The surface covered on this PadR family transcriptional regulator from Micrococcales runs from a patch of arginine and lysine, across a helix bearing a tyrosine, to a pair of strands with a tryptophan and a connecting loop. A 74-residue minibinder lay along it on two helices. No design here was made or assayed, so structures and binding effects alike are predictions.

Target sequence: MNMRFPFSLGVKHRLSGHVMIEPMKEPGALREWQRGVLSPGVLATLADGAAHGYAIAQYLQHMGIGSLKVGILYPVLNRLEADGLVNSHWSEGDRGPGKKVFEITVLGSQQLQSMREEWPRFATAVANLLDADVARPQN

Starting binder: NMLEAMARHFLEVMQQFLRELKEDLEEIRERARKKGLSDEDLRRALQAEVAEYIRDMMEFKRAFLRDYLKEAAQ

The predicted pose of the binder on its target:
């Protein structure tokens, strides 16, 4: 059974009231942004509990990261595991085929903590660079 | 049992990779049509997308084989 959304419908981004028509709906730009934040996003998801890949993708989509393709998600999961930031085990499947279940490690939690400490400054810098008063989006 | 479940999951993910590749190639062709890209530029964009998917699928396969061999050795 898929993990259902643990929260109500998530609207993670609020801008001024007239920005609902966003130029960043371009698929290529969204994928680049997803790749850039997926490591901290996956670690943050797994900090709340172990999950298989489908559940991770659903949670991140609920949080506003957007639809995640396996071609983007699984490479990140494999690299996090190779780096020792997550562990995995196979479940024989309570309600279906076996699933690879991921969980955050102590090292992964430490990395996530560092990312959480650094993110506000980084996010502010990106927001300043994307300020509409300085430049308009090219797409 | 476990080995069979693992192999079935591997096949499901590989099939999803291929579906996503097909969708992305179709998207590239549509965008190229709207922007009037040359045939050469279109071919290059399609080839780059295929290469990226192959690279990612190979990484997934490698991780799967590691897990599969570990399980089979138990």
């Amino acid at each position: 059974m898929n993990m259902r959304f643990p929260f109500s419908l998530g609207v993670k981004h609020r801008l001024s009231g007239h920005v609902m028509i966003e130029p960043m709906k371009e698929p290529g730009a969204l994928r680049e942004w997803q790749r850039g934040v997926l490591s901290p996003g996956v670690l943050a998801t797994l900090a709340d509990g172990a999950a298989h890949g489908y559940a991770i993708a659903q949670y991140l989509q609920h949080m506003g990261i957007g639809s995640l393709k396996v071609g983007i998600l699984y490479p990140v999961l494999n690299r996090l595991e190779a780096d020792g930031l997550v562990n995995s085990h196979w479940s024989e499947g309570d309600r279906g085929p076996g699933k690879k279940v991921f969980e955050i490690t102590v090292l992964g939690s430490q990395q996530l903590q560092s990312m959480r400490e650094e993110w506000p400054r980084f996010a502010t810098a990106v927001a300043n660079l994307l300020d509409a008063d300085v430049a308009r989006p090219q797409n | 049992n476990m080995l069979e479940a693992m192999a079935r999951h591997f096949l499901e993910v590989m099939q999803q990779f291929l579906r996503e590749l097909k969708e992305d190639l179709e998207e590239i062709r549509e965008r190229a049509r709207k922007k009037g890209l040359s045939d050469e530029d279109l071919r290059r964009a399609l080839q780059a997308e295929v290469a990226e998917y192959i690279r990612d699928m190979m990484e997934f396969k490698r991780a799967f084989l590691r897990d599969y061999l570990k399980e089979a050795a138990q």

The binder's first helix stretched from the target's Trp90, past Tyr74 and Val70, to Lys69 and Arg31. Its second helix ran back from target Arg35 to Trp90 and Lys100. Each mutant was built on the running best, initially this starting design.

## Mutant 1: Phe60

For the binder in complex with the target, glutamine in place of Phe60 was predicted to reduce affinity sharply. The phenylalanine, on the second helix, had rested against target Tyr74, whereas the mutant could not be placed with confidence. A flexible polar amide was probably a poor substitute for ring-to-ring packing, and Phe60 stayed.

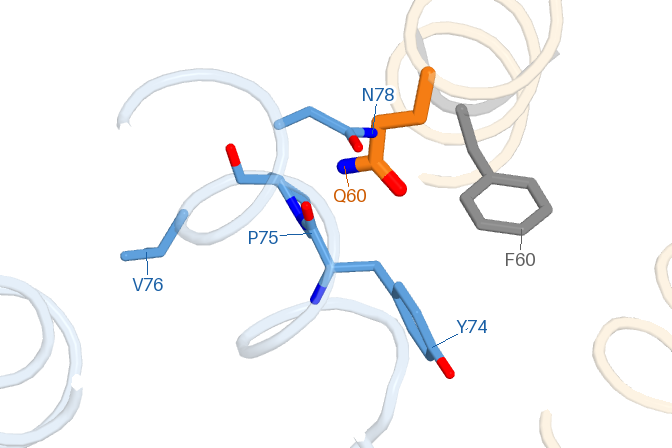
Glutamine (orange) in place of Phe60 (gray), overlaid on the earlier pose, with target Tyr74, Pro75, Val76 and Asn78 in blue. The close-ups each come from a single predicted structure, whose polar contacts are dashed; the text follows the consensus of the predictions, so the two can differ.

## Mutant 2: Met6

Against the running best, tryptophan in place of Met6 was predicted to leave a far poorer binder. This first-helix methionine had leaned on target Trp90, and no reliable pose survived the swap. A rigid indole may not fit where a slender, bendable chain did, and the swap was dropped.

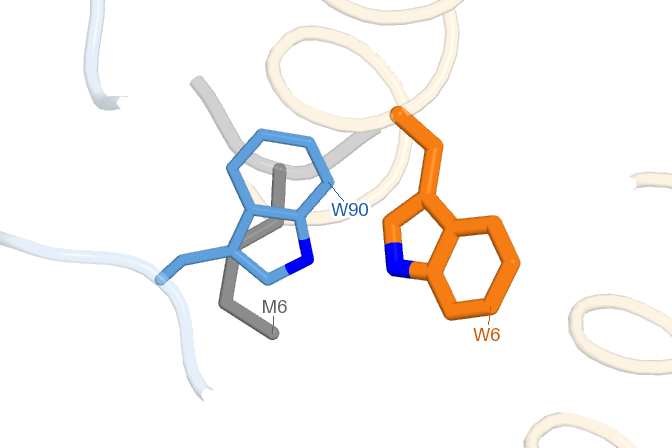
Tryptophan in place of Met6, with target Trp90.

## Mutant 3: Phe17

With methionine in place of Phe17, the binder roughly matched the running best in predicted binding. Either side chain reached from the first helix to target Val70 and Gly71, suggesting that a ring was unnecessary. Elsewhere, binder Glu49 replaced Glu27 in pairing with target Arg31, and binder Asp56 gained a salt bridge to target Arg35. The swap was not adopted.

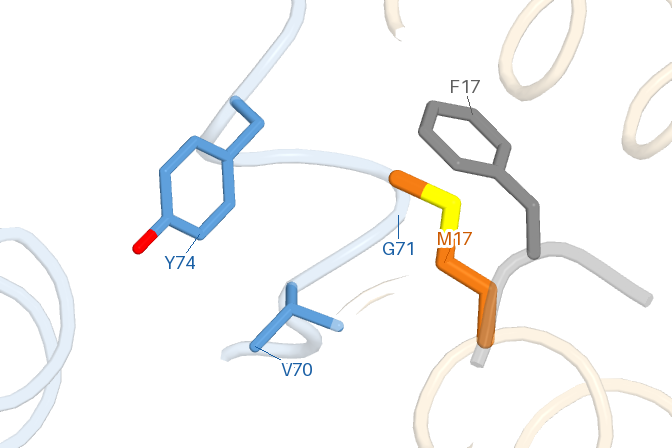
Methionine in place of Phe17, with target Val70, Gly71 and Tyr74.

## Mutant 4: Glu20 and Tyr53

The computed effect of isoleucine in place of Glu20, with tryptophan in place of Tyr53, was greatly reduced target engagement. Glu20, on the first helix, had lain against target Lys69 and Val70 and hydrogen-bonded to the backbone of Val70 and Gly71. Second-helix Tyr53 had only grazed that lysine. The mutant had no convincing pose and was discarded. Isoleucine cannot make those hydrogen bonds, though the tryptophan's bulk could also have been responsible.

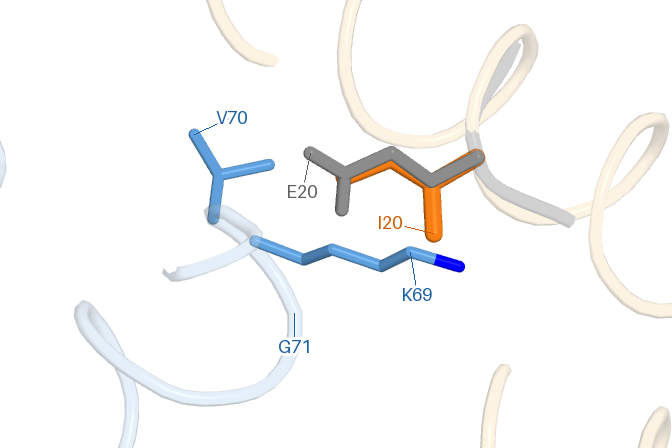
Isoleucine in place of Glu20, overlaid on the earlier pose, with target Lys69, Val70 and Gly71.

## Mutant 5: Asp24 and Asp67

Following two swaps, tyrosine in place of Asp24 and methionine in place of Asp67, the target was expected to be bound far worse. First-helix Asp24 had formed salt bridges with target Arg31 and Lys69. At the opposite end, second-helix Asp67 had paired with target Lys100 while touching and hydrogen-bonding to Trp90. Losing either carboxylate might explain why no dependable pose emerged, and both were retained.

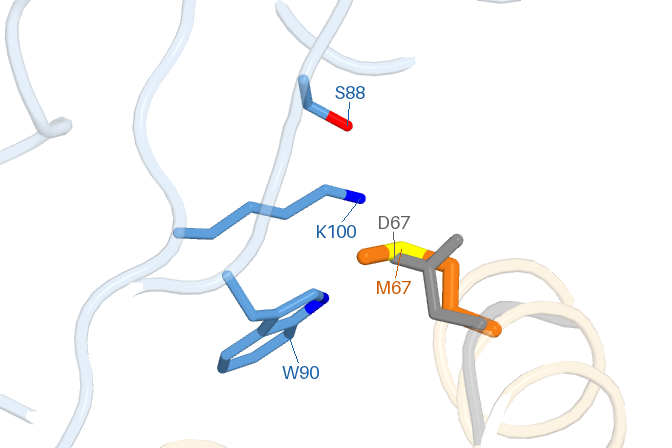
Methionine in place of Asp67, overlaid on the earlier pose, with target Ser88, Trp90 and Lys100.

## Mutant 6: Asp56 and Asp67

Introducing tyrosine in place of Asp56 and tryptophan in place of Asp67 gave a steep decline in predicted binding. Asp56, on the second helix, had sat against target Pro75. The mutant's placement was uncertain, perhaps through crowding there, perhaps through losing Asp67's polar links to target Trp90 and Lys100. Neither swap was kept.

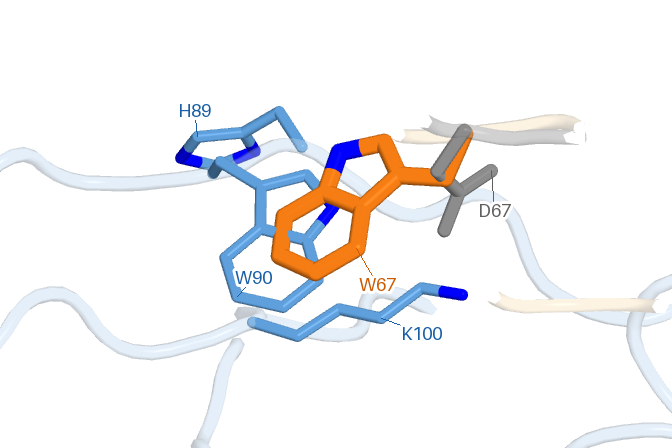
Tryptophan in place of Asp67, overlaid on the earlier pose, with target His89, Trp90 and Lys100.

## Mutant 7: Ala5 and Asp56

In the complex, glycine in place of Ala5 together with alanine in place of Asp56 enhanced predicted affinity. Ala5, early in the first helix, had merely brushed target Gly98, but glycine made a backbone-to-backbone hydrogen bond with it, possibly because shedding the methyl let the loop approach. Ala56 only skimmed target Gly71 and Pro75. Binder His9 also gained contact with target Gly98, and Glu49 took over from Glu27 at target Arg31. Neither swap was tried alone, and both entered the running best.

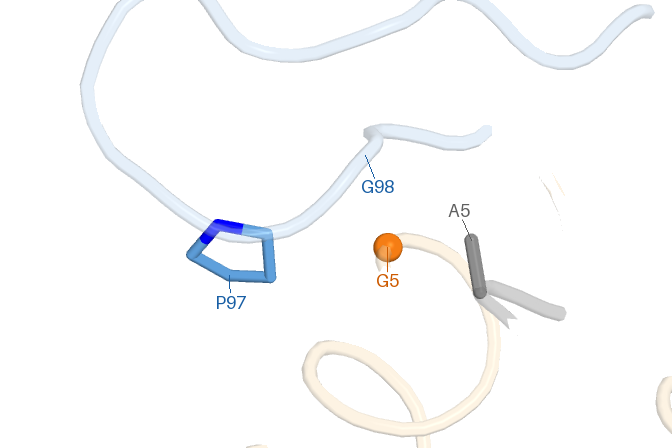
Glycine in place of Ala5, with target Pro97 and Gly98.

## Mutant 8: Glu12

Against the new running best, valine in place of Glu12 was predicted to make a better binder. This first-helix position lay against target Pro97 before and after, so the contacts alone do not explain the gain. Plausibly, a nonpolar side chain suited the proline ring better than a charged one did. Val12 was carried forward.

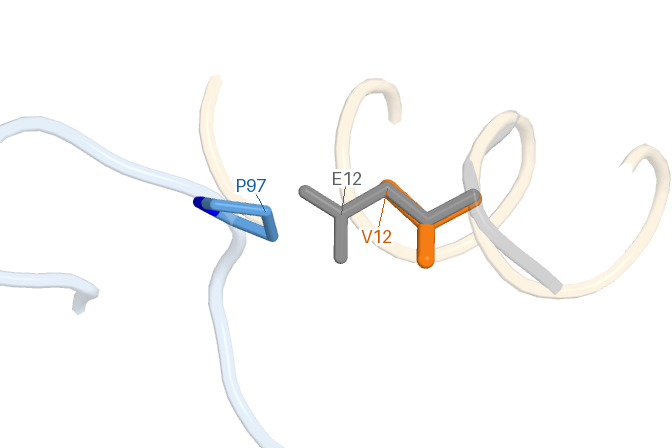
Valine in place of Glu12, with target Pro97.

## Mutant 9: Phe60

With glutamine in place of Phe60, now on the updated background, the binder fell far short of the running best in predicted binding. Packing against target Tyr74 again gave way to an uncertain pose. The intervening swaps apparently could not compensate for losing the ring, and Phe60 remained.

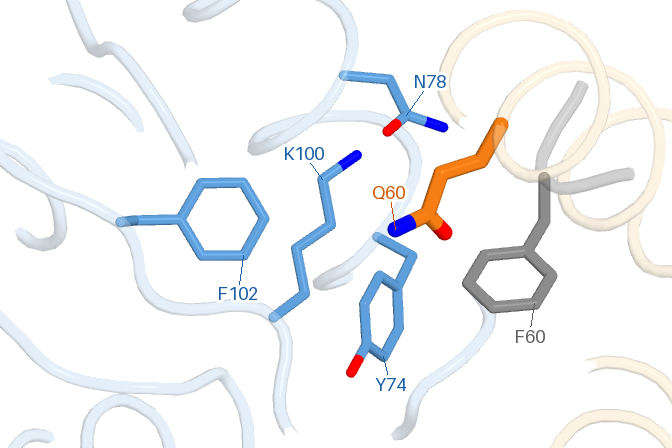
Glutamine in place of Phe60, overlaid on the earlier pose, with target Tyr74, Asn78, Lys100 and Phe102.

## Mutant 10: Val12

Methionine in place of Val12 left computed target engagement comparable to the running best. Both side chains met target Pro97, which seemed to accept a nonpolar partner whether short and branched or long and flexible. Valine stayed.

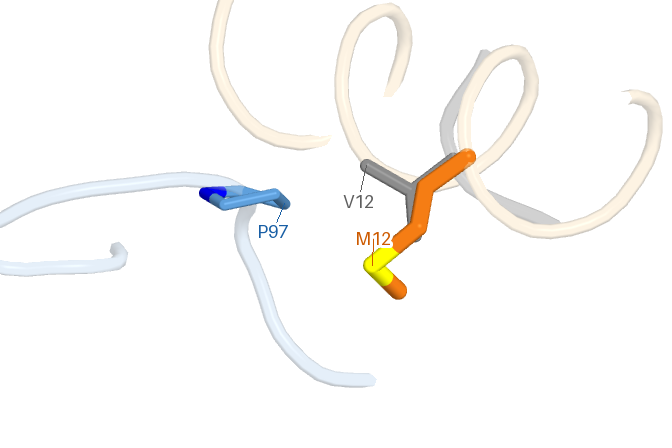
Methionine in place of Val12, with target Pro97.

## Mutant 11: Val13 and Asp67

After tryptophan was put in place of Val13 and phenylalanine in place of Asp67, the target was expected to be bound much more weakly. First-helix Val13 had nestled against target Tyr74, where an indole may be too large, and phenylalanine could not reproduce Asp67's polar bonds to target Trp90 and Lys100. Either could account for the lack of a trustworthy pose, and both were set aside.

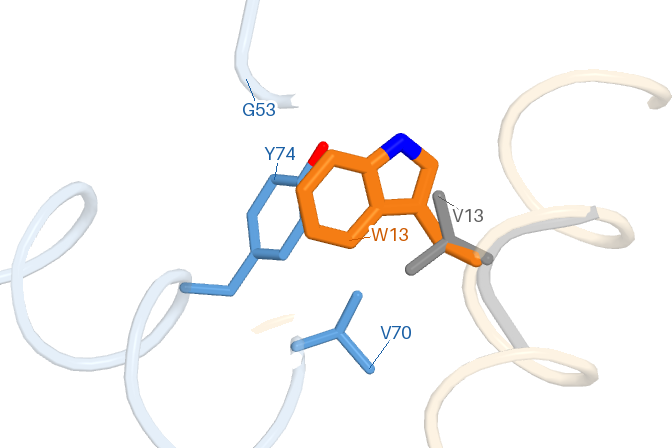
Tryptophan in place of Val13, overlaid on the earlier pose, with target Gly53, Val70 and Tyr74.

## Mutant 12: Asp24

Introducing glutamate in place of Asp24 brought no real shift in predicted binding. The longer acid kept both salt bridges to target Arg31 and Lys69, although it no longer packed against the lysine. Binder Tyr53 gained contact with target Gly71, while binder Glu27 left target Pro27. Charge seemed to matter more than reach, and aspartate was retained.

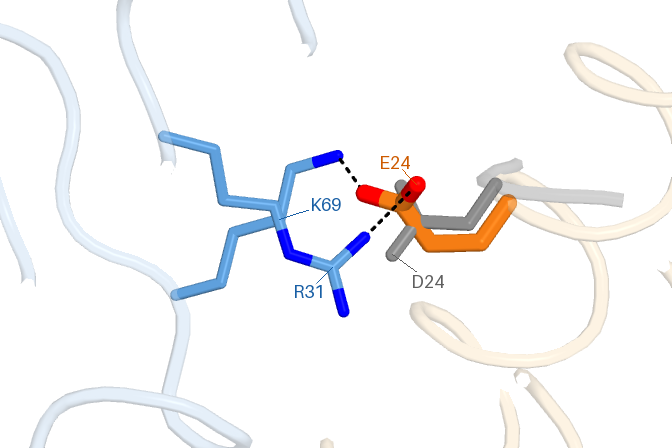
Glutamate in place of Asp24, with target Arg31 and Lys69.

## Mutant 13: Phe17 and Ala63

For the bound complex, methionine in place of Phe17 with valine in place of Ala63 was predicted to enhance affinity. Met17 preserved the contacts with target Val70 and Gly71. On the second helix, Val63 settled against target Asn78, which alanine had scarcely reached. Binder Val13 also picked up target Val70, and binder Glu27 lost target Pro27. Since Met17 alone had been neutral, valine may have helped by filling a gap, but the background had changed and the swaps may have cooperated. Both were kept.

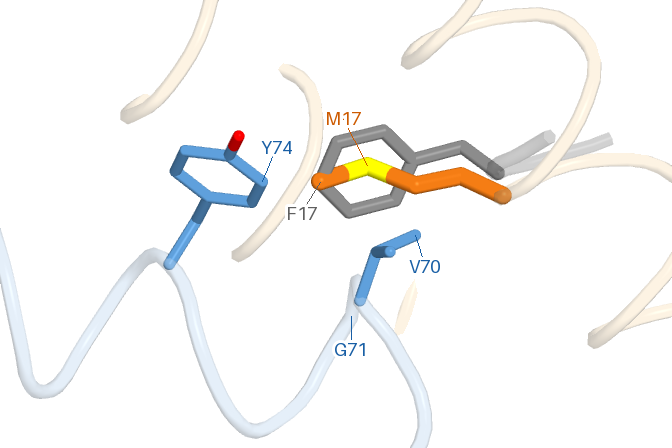
Methionine in place of Phe17, beside target Val70, Gly71 and Tyr74.

## Mutant 14: Glu27 and Val63

Compared with the running best, arginine in place of Glu27 plus leucine in place of Val63 was predicted to make a much poorer binder. First-helix Glu27 had only just touched target Glu26. Arginine reached target Pro27 but brought positive charge near Arg31 and Lys69. Leu63 still met target Asn78, yet binder Val12, Val13 and Arg66 lost their respective links to target Pro97, Val70 and Glu81. Repulsion, extra bulk or both may have shifted the binder, and the pair was rejected.

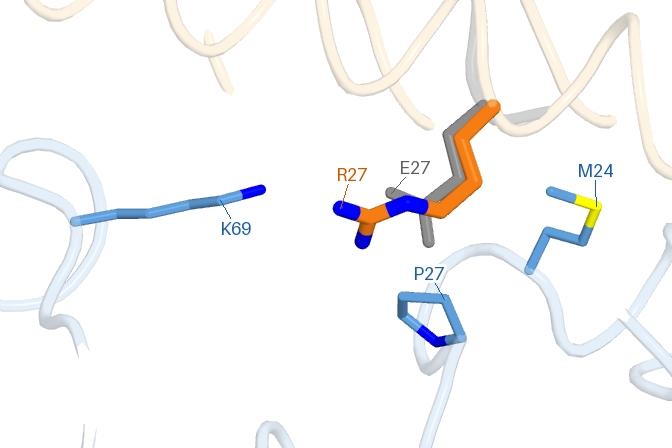
Arginine in place of Glu27, with the old binder overlaid on the new pose beside target Met24, Pro27 and Lys69.

## Mutant 15: Tyr53 and Glu59

With phenylalanine in place of Tyr53 and proline in place of Glu59, the binder was predicted to underperform the running best by a wide margin. Position 53 lost its faint contacts with target Lys69 and Gly71. Glu59 had brushed target Pro75 and Asn78, and proline brushed only the latter. Farther along, binder Phe64 came off target Trp90. Proline, lacking a backbone NH, may have distorted the second helix, though its effect was not isolated. Neither swap went forward.

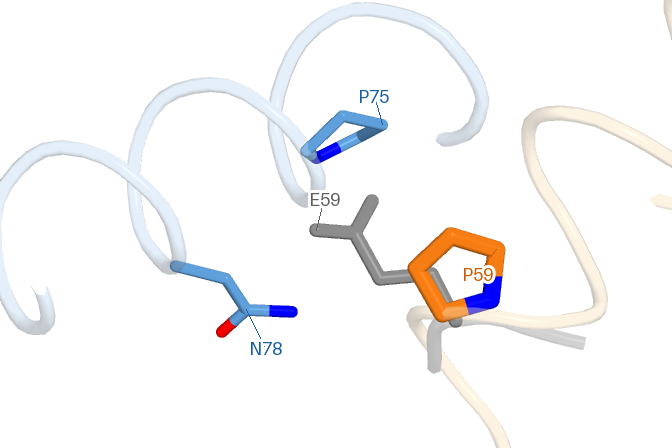
Proline in place of Glu59, with target Pro75 and Asn78.

## Mutant 16: Val12

On this background, methionine in place of Val12 had essentially no effect on computed target engagement. Contact with target Pro97 persisted, again suggesting that extra length added little, and valine was retained.

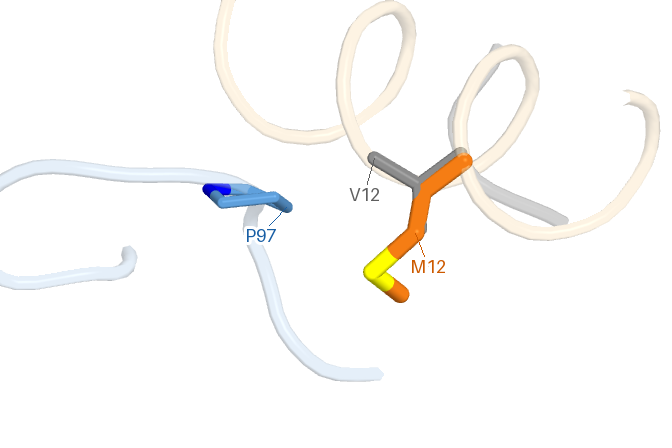
Methionine in place of Val12, beside target Pro97.

## The overall best

The best design was mutant 13, carrying Gly5, Val12, Met17, Ala56 and Val63. It was predicted to bind far better than the start, with a confidently modelled interface.

Final binder: NMLEGMARHFLVVMQQMLRELKEDLEEIRERARKKGLSDEDLRRALQAEVAEYIRAMMEFKRVFLRDYLKEAAQ

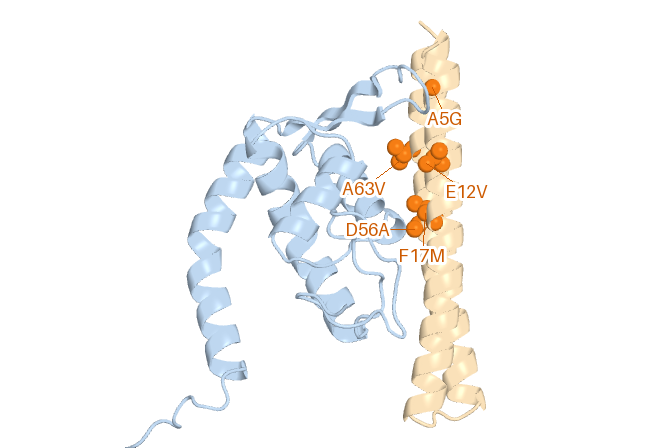
The whole final complex, with the target pale blue, the binder pale orange and side chains that differ from the start as orange spheres.

The predictions favored a nonpolar middle on the binder: an aromatic Phe60 and a compact Val13 against target Tyr74, and methionine or phenylalanine at position 17 over target Val70 and Gly71. Target Trp90 preferred a flexible methionine to tryptophan at binder position 6, and target Pro97 suited valine or methionine at position 12. Small residues at binder positions 5 and 56 were favored as a pair, as was Val63 alongside Met17.

Around that core, the favored designs kept their acids: Glu20 at the backbone of target Val70 and Gly71, either acid at position 24 for target Arg31 and Lys69, and Asp67 for target Trp90 and Lys100. The clearest things to avoid were glutamine at binder position 60 and tryptophan at 6. Paired swaps also argued, less specifically, against replacing those acids with hydrophobic residues, adding bulk at 13, 56 or beyond valine at 63, bringing positive charge toward target Arg31 and Lys69, and putting proline within the second helix.